The target is a ubiquitin-like domain-containing protein from Devosiaceae, and the sequence shown may be a single domain of it. The binder is a nanobody, numbered sequentially along its chain rather than by an antibody scheme.

Target sequence: MSMQVFEVSIAIPGQAAETLTVQDERSLDKLSTALVDNGFITTEEVRVVWTGIEYQGRTNEYSAVEPVGEIALYAGNVLFVRRLELET

Starting nanobody: QVQLVESGGGLVQAGGSLRLSCAASGSSISDGATGWYRQAPGKQRELVAAILNPRNLLYADSVKGRFTISRDNAKNTVYLQMNSLKPGDTAVYYCNLHVPRDGRPHDYWGQGTQVTVSS

A model of the two together, with the target as the first chain:
């Protein structure tokens, strides 16, 4: 199973809503169901880095996923989860 | 510490084939782009082939149709199959891993393996 990448919007008391990125082997359906059923999920926070390789004066761009660390997300603080398409 | 070790170079007759291997340690080859560059004496290092992501491959025009890049994630190894070799392919071939580190791209290089194509 390949890892899926998601954008997660969260509400933090006393702060504006923030967005973070996670990767997980579950589909959006399974991830969302787990969040609701358990009240939380444990997953892996990542950073998406856009970069590229030079060839003949052109930058051939791609996205890379850099792990940040394990994170728990609580249903009461999650506004939405959106699957990202990171293939170029 | 990231280490890349190339192997499979050598002397081959024009028209022949070689398969280069690059074994990576200290980082996963799937964390970024990986590929092969080459440098002939007196010339600048040039891209040969790269895997930018699982389904996005880039080949130099001079090697298209003759060289094939691939990887084996289980062995953490990237390969370059070189067919129909020409004397102009003579160079030191370097493995590269281009990965994010602290949100910035970073390059790691192997020591190089010599490929010599005789006429």
């Amino acid at each position: 199973m390949s890892m899926q990448v998601f954008e997660v919007s969260i509400a933090i008391p006393g702060q504006a809503a923030e967005t973070l990125t996670v990767q997980d082997e579950r589909s959006l359906d399974k991830l969302s169901t787990a969040l609701v059923d358990n009240g939380f999920i444990t997953t892996e926070e990542v950073r998406v880095v856009w970069t590229g390789i030079e060839y003949q004066g052109r930058t051939n761009e791609y996205s890379a996923v850099e792990p940040v660390g394990e994170i728990a997300l609580y249903a009461g603080n999650v506004l939405f989860v959106r699957r990202l398409e990171l293939e170029t | 510490q990231v280490q890349l070790v190339e192997s499979g170079g050598g002397l081959v007759q024009a028209g022949g084939s070689l398969r280069l291997s690059c074994a990576a340690s200290g980082s996963s080859i799937s964390d970024g782009a990986t590929g092969w560059y080459r440098q002939a004496p007196g010339k600048q290092r040039e891209l040969v082939a790269a895997i930018l992501n699982p389904r996005n491959l880039l080949y130099a025009d001079s090697v298209k149709g003759r060289f094939t890049i691939s990887r084996d994630n289980a062995k953490n190894t990237v390969y370059l199959q070189m067919n129909s070799l020409k004397p102009g392919d003579t160079a030191v071939y370097y493995c590269n891993l281009h990965v994010p580190r602290d949100g910035r791209p970073h390059d790691y290089w192997g020591q190089g393996t010599q490929v010599t194509v005789s006429s």

The site is formed mainly by strands of the target, which present the hydrophobic side chains V49, I53, Y55, Y62 and A64, the polar T51 and N60, and the acidic E66. The starting nanobody covers it with all three CDRs and part of its framework, and its R55 forms a salt bridge with target E87 in a loop. All structures and outcomes here are computed predictions, and none has been verified by measurement. Each mutant is made from, and compared with, the best design so far, called the working design.

Mutant A33F+G103S shows a predicted loss in affinity. In CDR1, A33 rests against target I53 and Y62 and makes a backbone hydrogen bond to Y62, while G103 in CDR3 bonds through its backbone to target E66. The mutant cannot be placed reliably. Both replacements enlarge small residues, so crowding is plausible, but their effects cannot be separated.

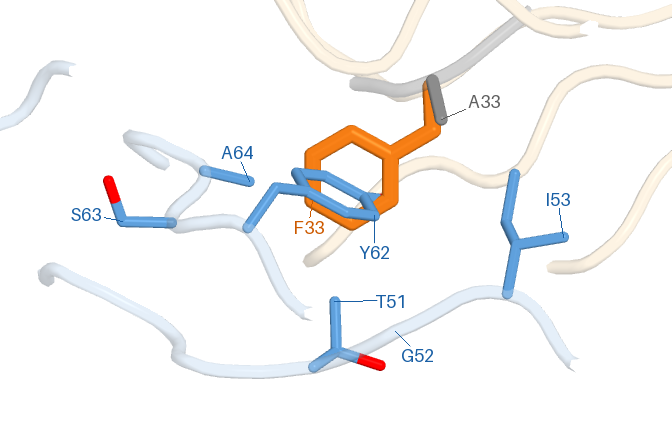
A33F overlaid on the earlier pose near target I53 and Y62, with the old side chain gray, the new one orange and target residues blue. Here and below, any dashes link polar atoms that lie close in one sampled model; the text follows the consensus of the predictions, so the two can differ.

It would seem that L52K+R101L leaves predicted affinity lower. L52 in CDR2 lies against target I53, N60 and Y62, whereas R101 in CDR3 only grazes target E66. No dependable binding mode emerges. A lysine charge on this largely hydrophobic patch is the likelier cause, although it is not tested alone.

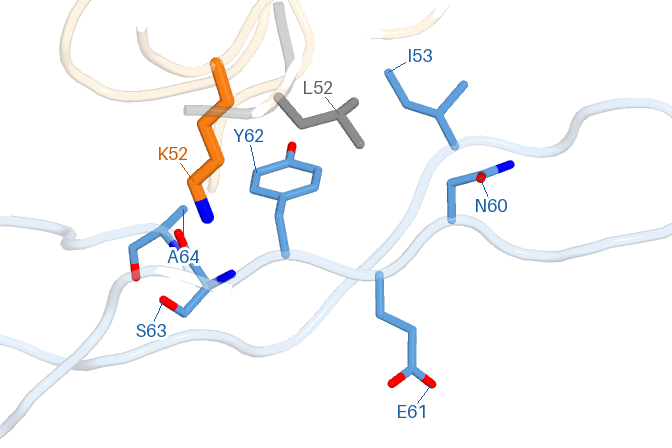
L52K overlaid on the earlier pose, beside target I53, N60 and Y62.

The L58F mutant is predicted to bind more weakly. L58 in CDR2 sits against target Y55 and N60, and with phenylalanine there the arrangement of the complex becomes uncertain. Since both side chains are hydrophobic, the position probably depends on shape as well.

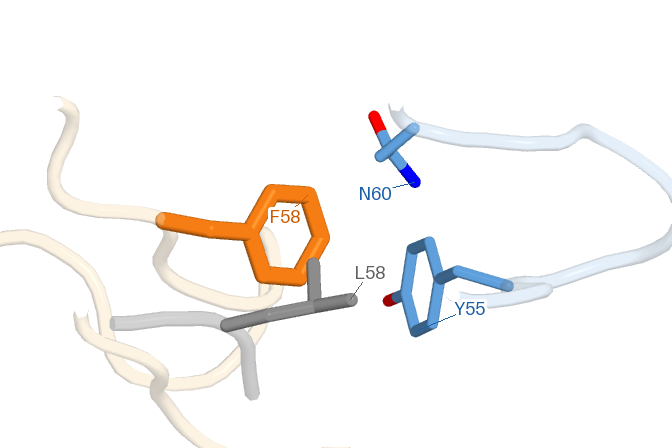
L58F with target Y55 and N60.

For H98Y, the model gives a loss in affinity. H98 in CDR3 hydrogen bonds to target T51 and the backbone of target G52, and meets target Y62 through both packing and a backbone hydrogen bond. The tyrosine mutant has no well-defined placement, perhaps because its larger ring cannot fit while reproducing the bonds of the histidine side chain.

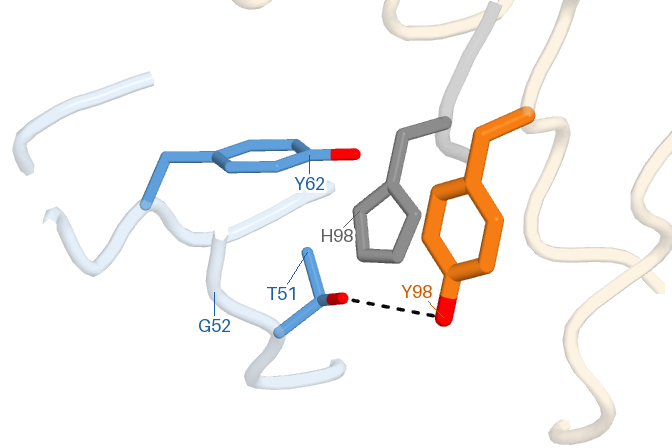
H98Y with target T51, G52 and Y62.

H98R appears to leave predicted affinity higher. Arginine keeps the hydrogen bond to the backbone of target G52 but gives up the contacts with T51 and Y62. Elsewhere, framework L47 gains contact with target I53, and binder A33 loses its backbone bond to target Y62. These changes do not readily explain the gain, though a flexible hydrogen bond donor may suit the G52 backbone. H98R enters the working design.

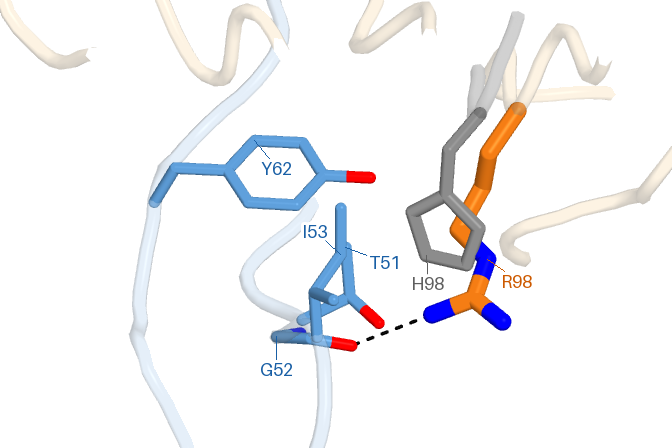
H98R with target T51, G52, I53 and Y62.

All told, P100A+D102P is expected to bind far more weakly. In CDR3, P100 nestles against target V49, A64 and E66, and the backbone of D102 hydrogen bonds to target E66. The model finds no reliable complex for the mutant. Alanine offers less packing surface, and proline lacks a backbone NH to donate, so either replacement could be responsible.

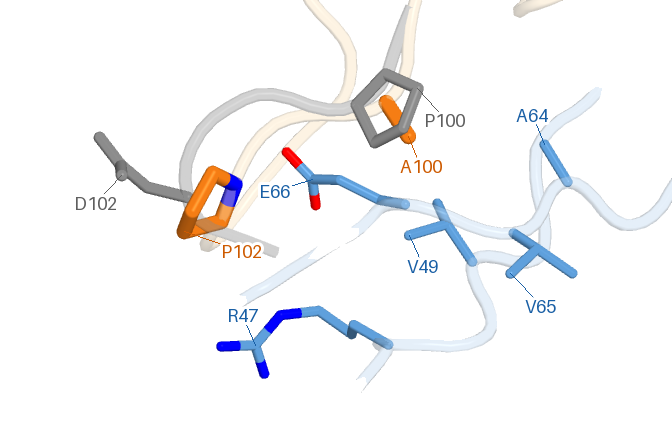
P100A+D102P with target R47, V49, A64, V65 and E66.

Mutant L58F+P105V shows a large predicted loss in affinity. In the working design, L58 now touches target I53 and N60, and P105 in CDR3 leans on target T51. The position of the mutant on the target is unresolved. L58F was already unfavorable alone, so little can be concluded about P105V.

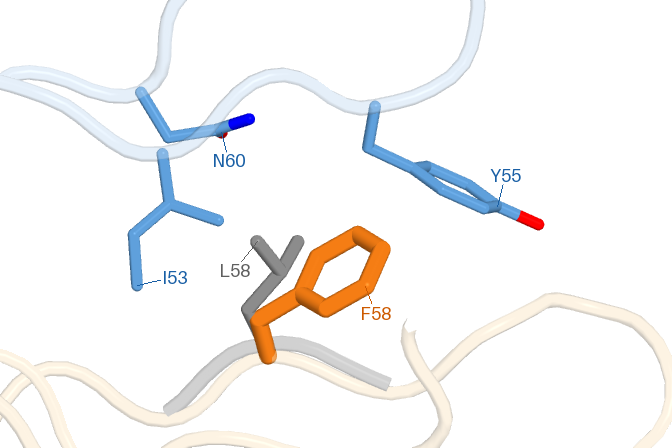
L58F overlaid on the earlier pose, beside target I53, Y55 and N60.

It would seem that L58D+Y59F leaves predicted affinity much lower. Aspartate puts a short, charged group where leucine covered target I53 and N60, while the neighboring binder Y59 only brushes target Y55. No trustworthy placement results. The cost of shielding a carboxylate from water is a plausible reason, though this pair does not isolate it.

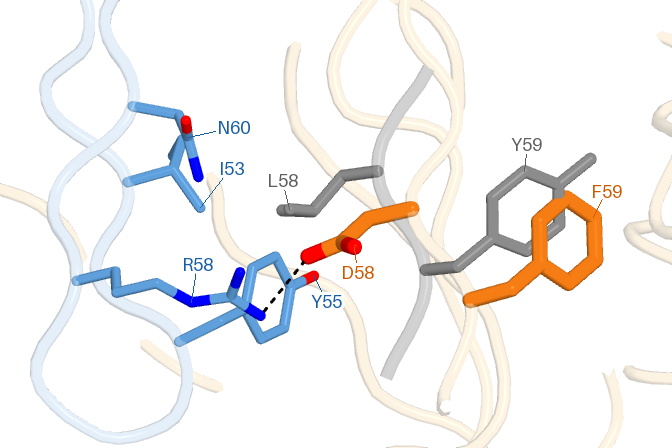
L58D+Y59F with target I53, Y55, R58 and N60.

The D31N+R101V mutant is predicted to bind more strongly. D31 in CDR1 had only marginal contact with target A64, whereas N31 forms a backbone-to-backbone hydrogen bond with target V65. V101, like the arginine before it, hardly reaches target E66. Binder S30, L58 and P100 gain contacts with target T88, Y55 and V65, respectively, while binder L47 and L58 leave target I53 and binder P54 leaves target T88. Removing a negative charge may let CDR1 approach the strand that carries E66, but the credit cannot be divided. Both replacements are carried forward.

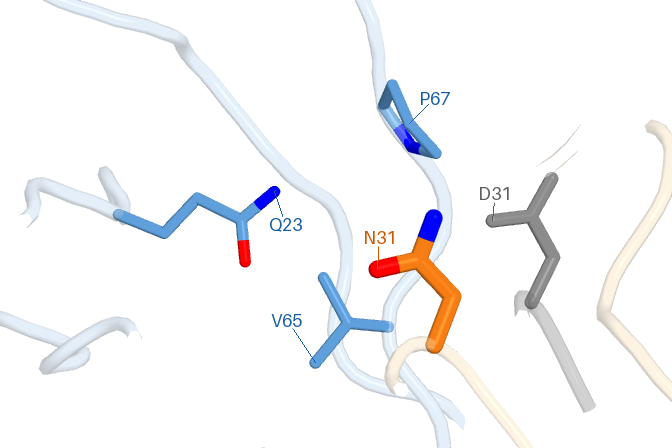
D31N with target Q23, V65 and P67.

For D102R, the model gives essentially no change in affinity. Aspartate placed a like charge near target E66, and arginine removes it while keeping the backbone hydrogen bond to that residue. Binder S30 loses contact with target T88. The backbone at position 102 seems to matter more than the charge, and the working design keeps D102.

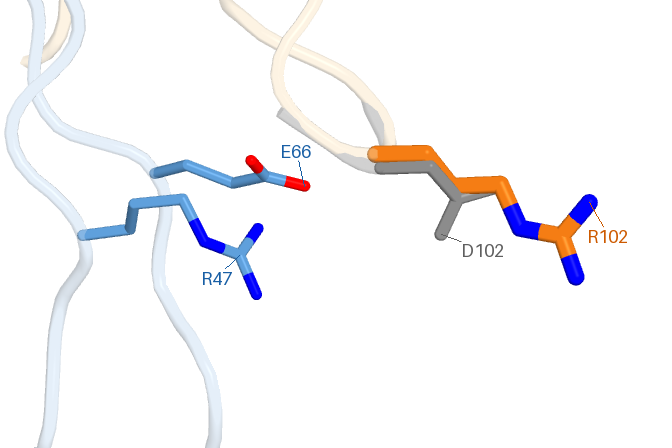
D102R with target R47 and E66.

N31L+L52N appears to leave predicted affinity far lower. The replacements alter the residue that bonds to the backbone of target V65 and the leucine that covers target I53, N60 and Y62, and the mutant has no settled binding mode. As with L52K, a polar side chain at binder position 52 accompanies a loss, but N31L may contribute.

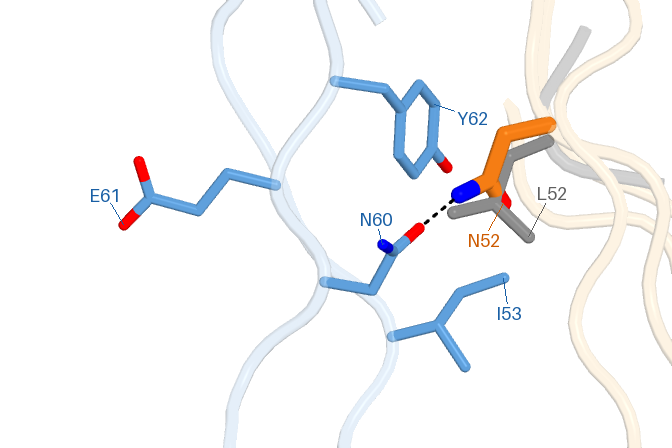
L52N with target I53, N60, E61 and Y62.

Overall, P100N+P105H is expected to bind much more weakly. N100 still meets target A64 and E66 but loses V49 and V65, while H105 keeps the contact with target T51 and adds a hydrogen bond to it. Binder N31, N53 and P54 gain contacts with target V65, S63 and L86, respectively, and binder S30 and A60 lose target T88 and Y55. The additions apparently fail to offset the lost packing, including that of proline against the two target valines.

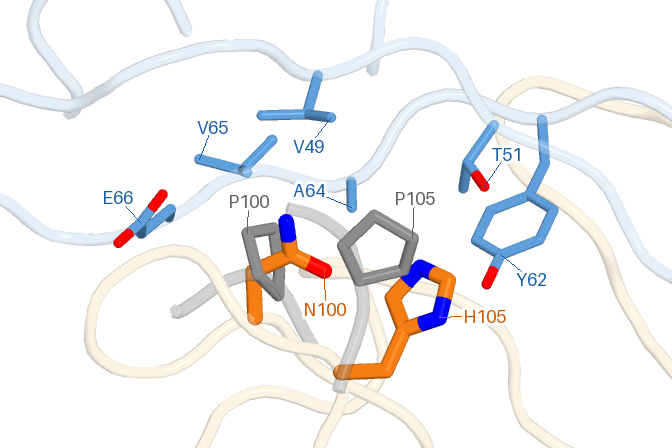
P100N+P105H with target V49, T51, Y62, A64, V65 and E66.

Mutant P100V shows a predicted loss in affinity. Valine retains target V49 and A64 but not V65 or E66. Further along CDR3, G103 loses its backbone bond to target E66 and P105 leaves target T51, although binder N31, N53 and P54 gain contacts with target V65, S63 and W50, respectively. This single replacement suggests that hydrophobicity is insufficient here, and that the proline ring also holds the loop in shape.

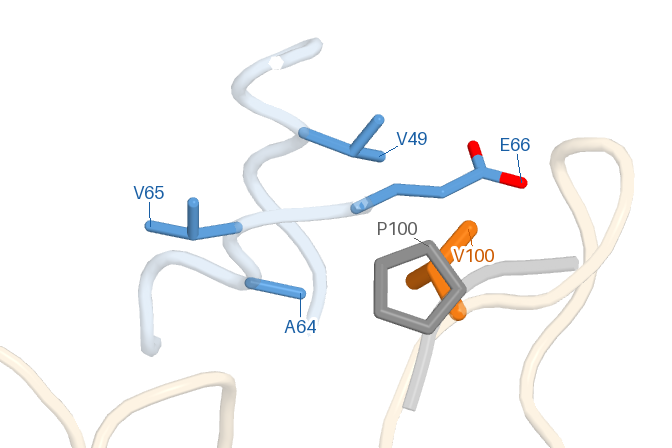
P100V with target V49, A64, V65 and E66.

It would seem that L57T+R98F leaves predicted affinity much lower. L57 in CDR2 has no persistent target contact, whereas R98 hydrogen bonds to the backbone of target G52. The mutant cannot be positioned with confidence. Phenylalanine has no side-chain donor, and its ring resembles the unfavorable tyrosine, so R98F is the stronger suspect.

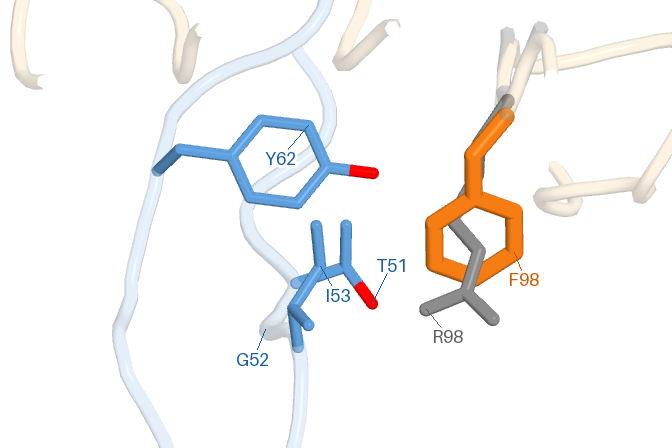
R98F with target T51, G52, I53 and Y62.

The G32A+L58A mutant is predicted to bind far more weakly. G32 in CDR1 lies at the edge of contact with target Y62 and A64, and L58 rests on target Y55 and N60. The modelled complex becomes unreliable. Alanine may be too small to stand in for leucine, or its methyl group may be awkward in place of glycine.

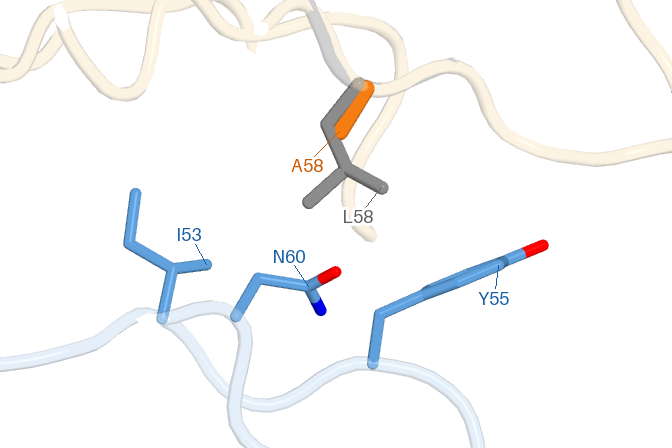
L58A overlaid on the earlier pose, beside target I53, Y55 and N60.

For Y59F, the model gives about the same affinity. With or without its hydroxyl, this CDR2 ring only skims target Y55. The result points to L58D as the likely cause of the loss in the earlier pair, and the working design keeps Y59.

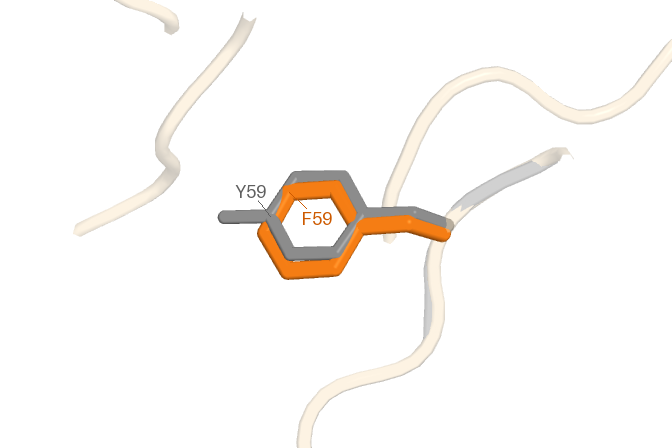
Y59F, with no target residue close enough to be drawn.

P54V+V99L appears to leave predicted affinity higher. P54 in CDR2 scarcely touched target E87, whereas V54 forms a backbone-to-backbone hydrogen bond with T88, the last residue of the target sequence. Position 99 in CDR3 makes no lasting contact before or after. Binder N31 and N53 gain packing against target V65 and T88, respectively, while binder S30 and P105 lose target T88 and T51. Replacing proline frees a backbone NH, which may explain the gain, although V99L could act indirectly. Both join the working design.

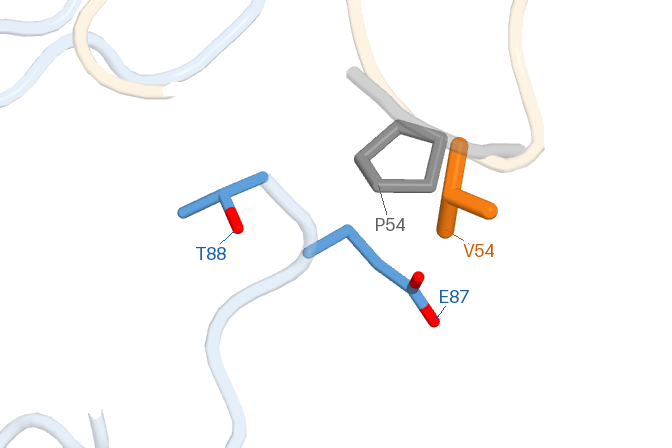
P54V with target E87 and T88.

All told, G32L+R98W is expected to bind much more weakly. R98 bonds to the backbone of target G52 and now also lies along target I53, while G32 sits close to target Y62 and A64. The mutant yields no dependable placement. Both replacements add bulk, and the result agrees with the earlier losses for large rings at position 98 without isolating that effect.

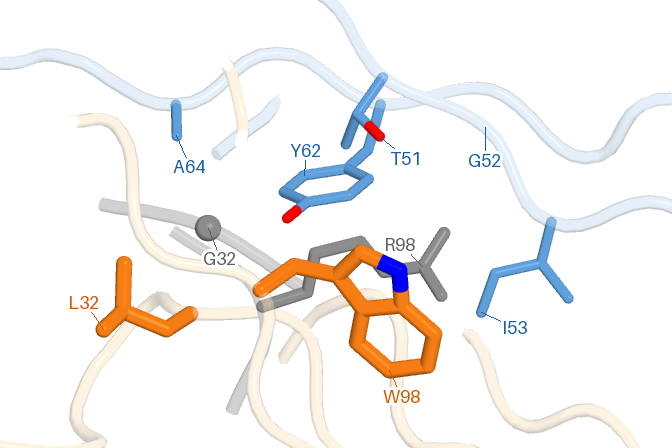
G32L+R98W with target T51, G52, I53, Y62 and A64.

Mutant N53M+D102E shows a large predicted loss in affinity. N53 in CDR2 lies against target E87 and T88, but methionine contacts target Y62 and S63 instead. Binder V54 and framework R71 lose their hydrogen bonds to the T88 backbone, and binder R55 loses its packing against target E87. E102 keeps the backbone bond to target E66, so the loss probably arises from N53M loosening the hold on the target's C-terminus.

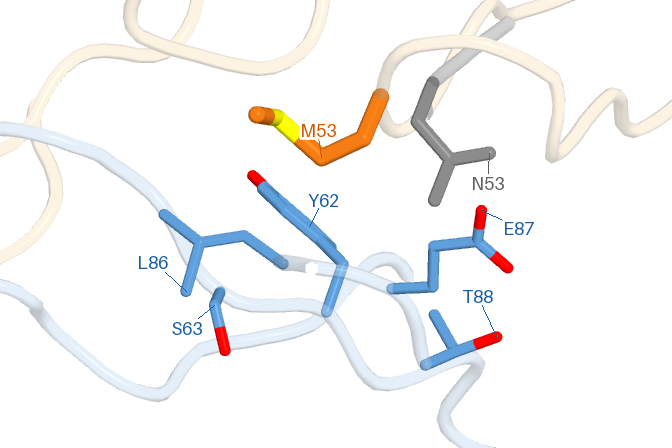
N53M with target Y62, S63, L86, E87 and T88.

The best design overall carries D31N+P54V+H98R+V99L+R101V. Its interface is modelled with confidence, and its predicted affinity is far above that of the starting nanobody.

Final nanobody: QVQLVESGGGLVQAGGSLRLSCAASGSSISNGATGWYRQAPGKQRELVAAILNVRNLLYADSVKGRFTISRDNAKNTVYLQMNSLKPGDTAVYYCNLRLPVDGRPHDYWGQGTQVTVSS

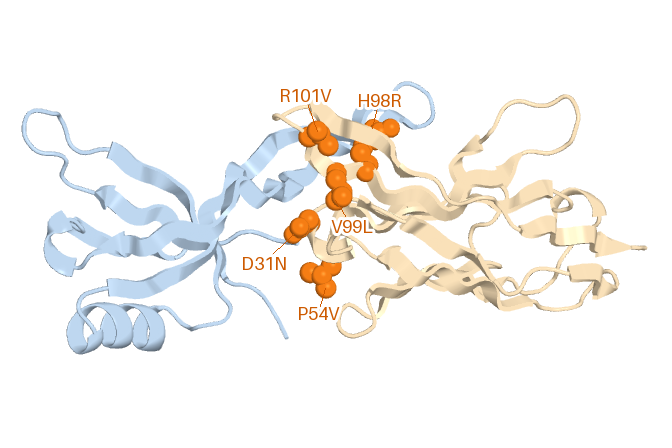
The final complex, with the target pale blue, the binder pale orange and the side chains that differ from the start as orange spheres.

The predictions favor a binder that combines closely fitted hydrophobic side chains with backbone hydrogen bonds. They favor leucine at binder position 52 against target I53, N60 and Y62, leucine at 58 beside target N60, and proline at 100 against target V49, A64, V65 and E66. At binder position 98, the preferred residue is arginine, flexible and able to bond to the backbone of target G52. The framework supports these contacts, with L47, A60 and D61 meeting target Y55.

Around this core, the favored design has a neutral N31 pairing with the backbone of target V65, and the backbones of binder residues 102 and 103 bonding to target E66, with the charge at 102 seemingly unimportant. It holds target E87 and T88 through a small polar N53, a non-proline residue at 54, and the arginines R55 and R71. The predictions argue most directly against tyrosine at binder position 98, phenylalanine at 58 and valine at 100. On evidence from paired replacements only, they also discourage other large rings at 98, polar or charged residues at 52 and 58, added bulk at 32, 33 and 103, methionine at 53 and proline at 102.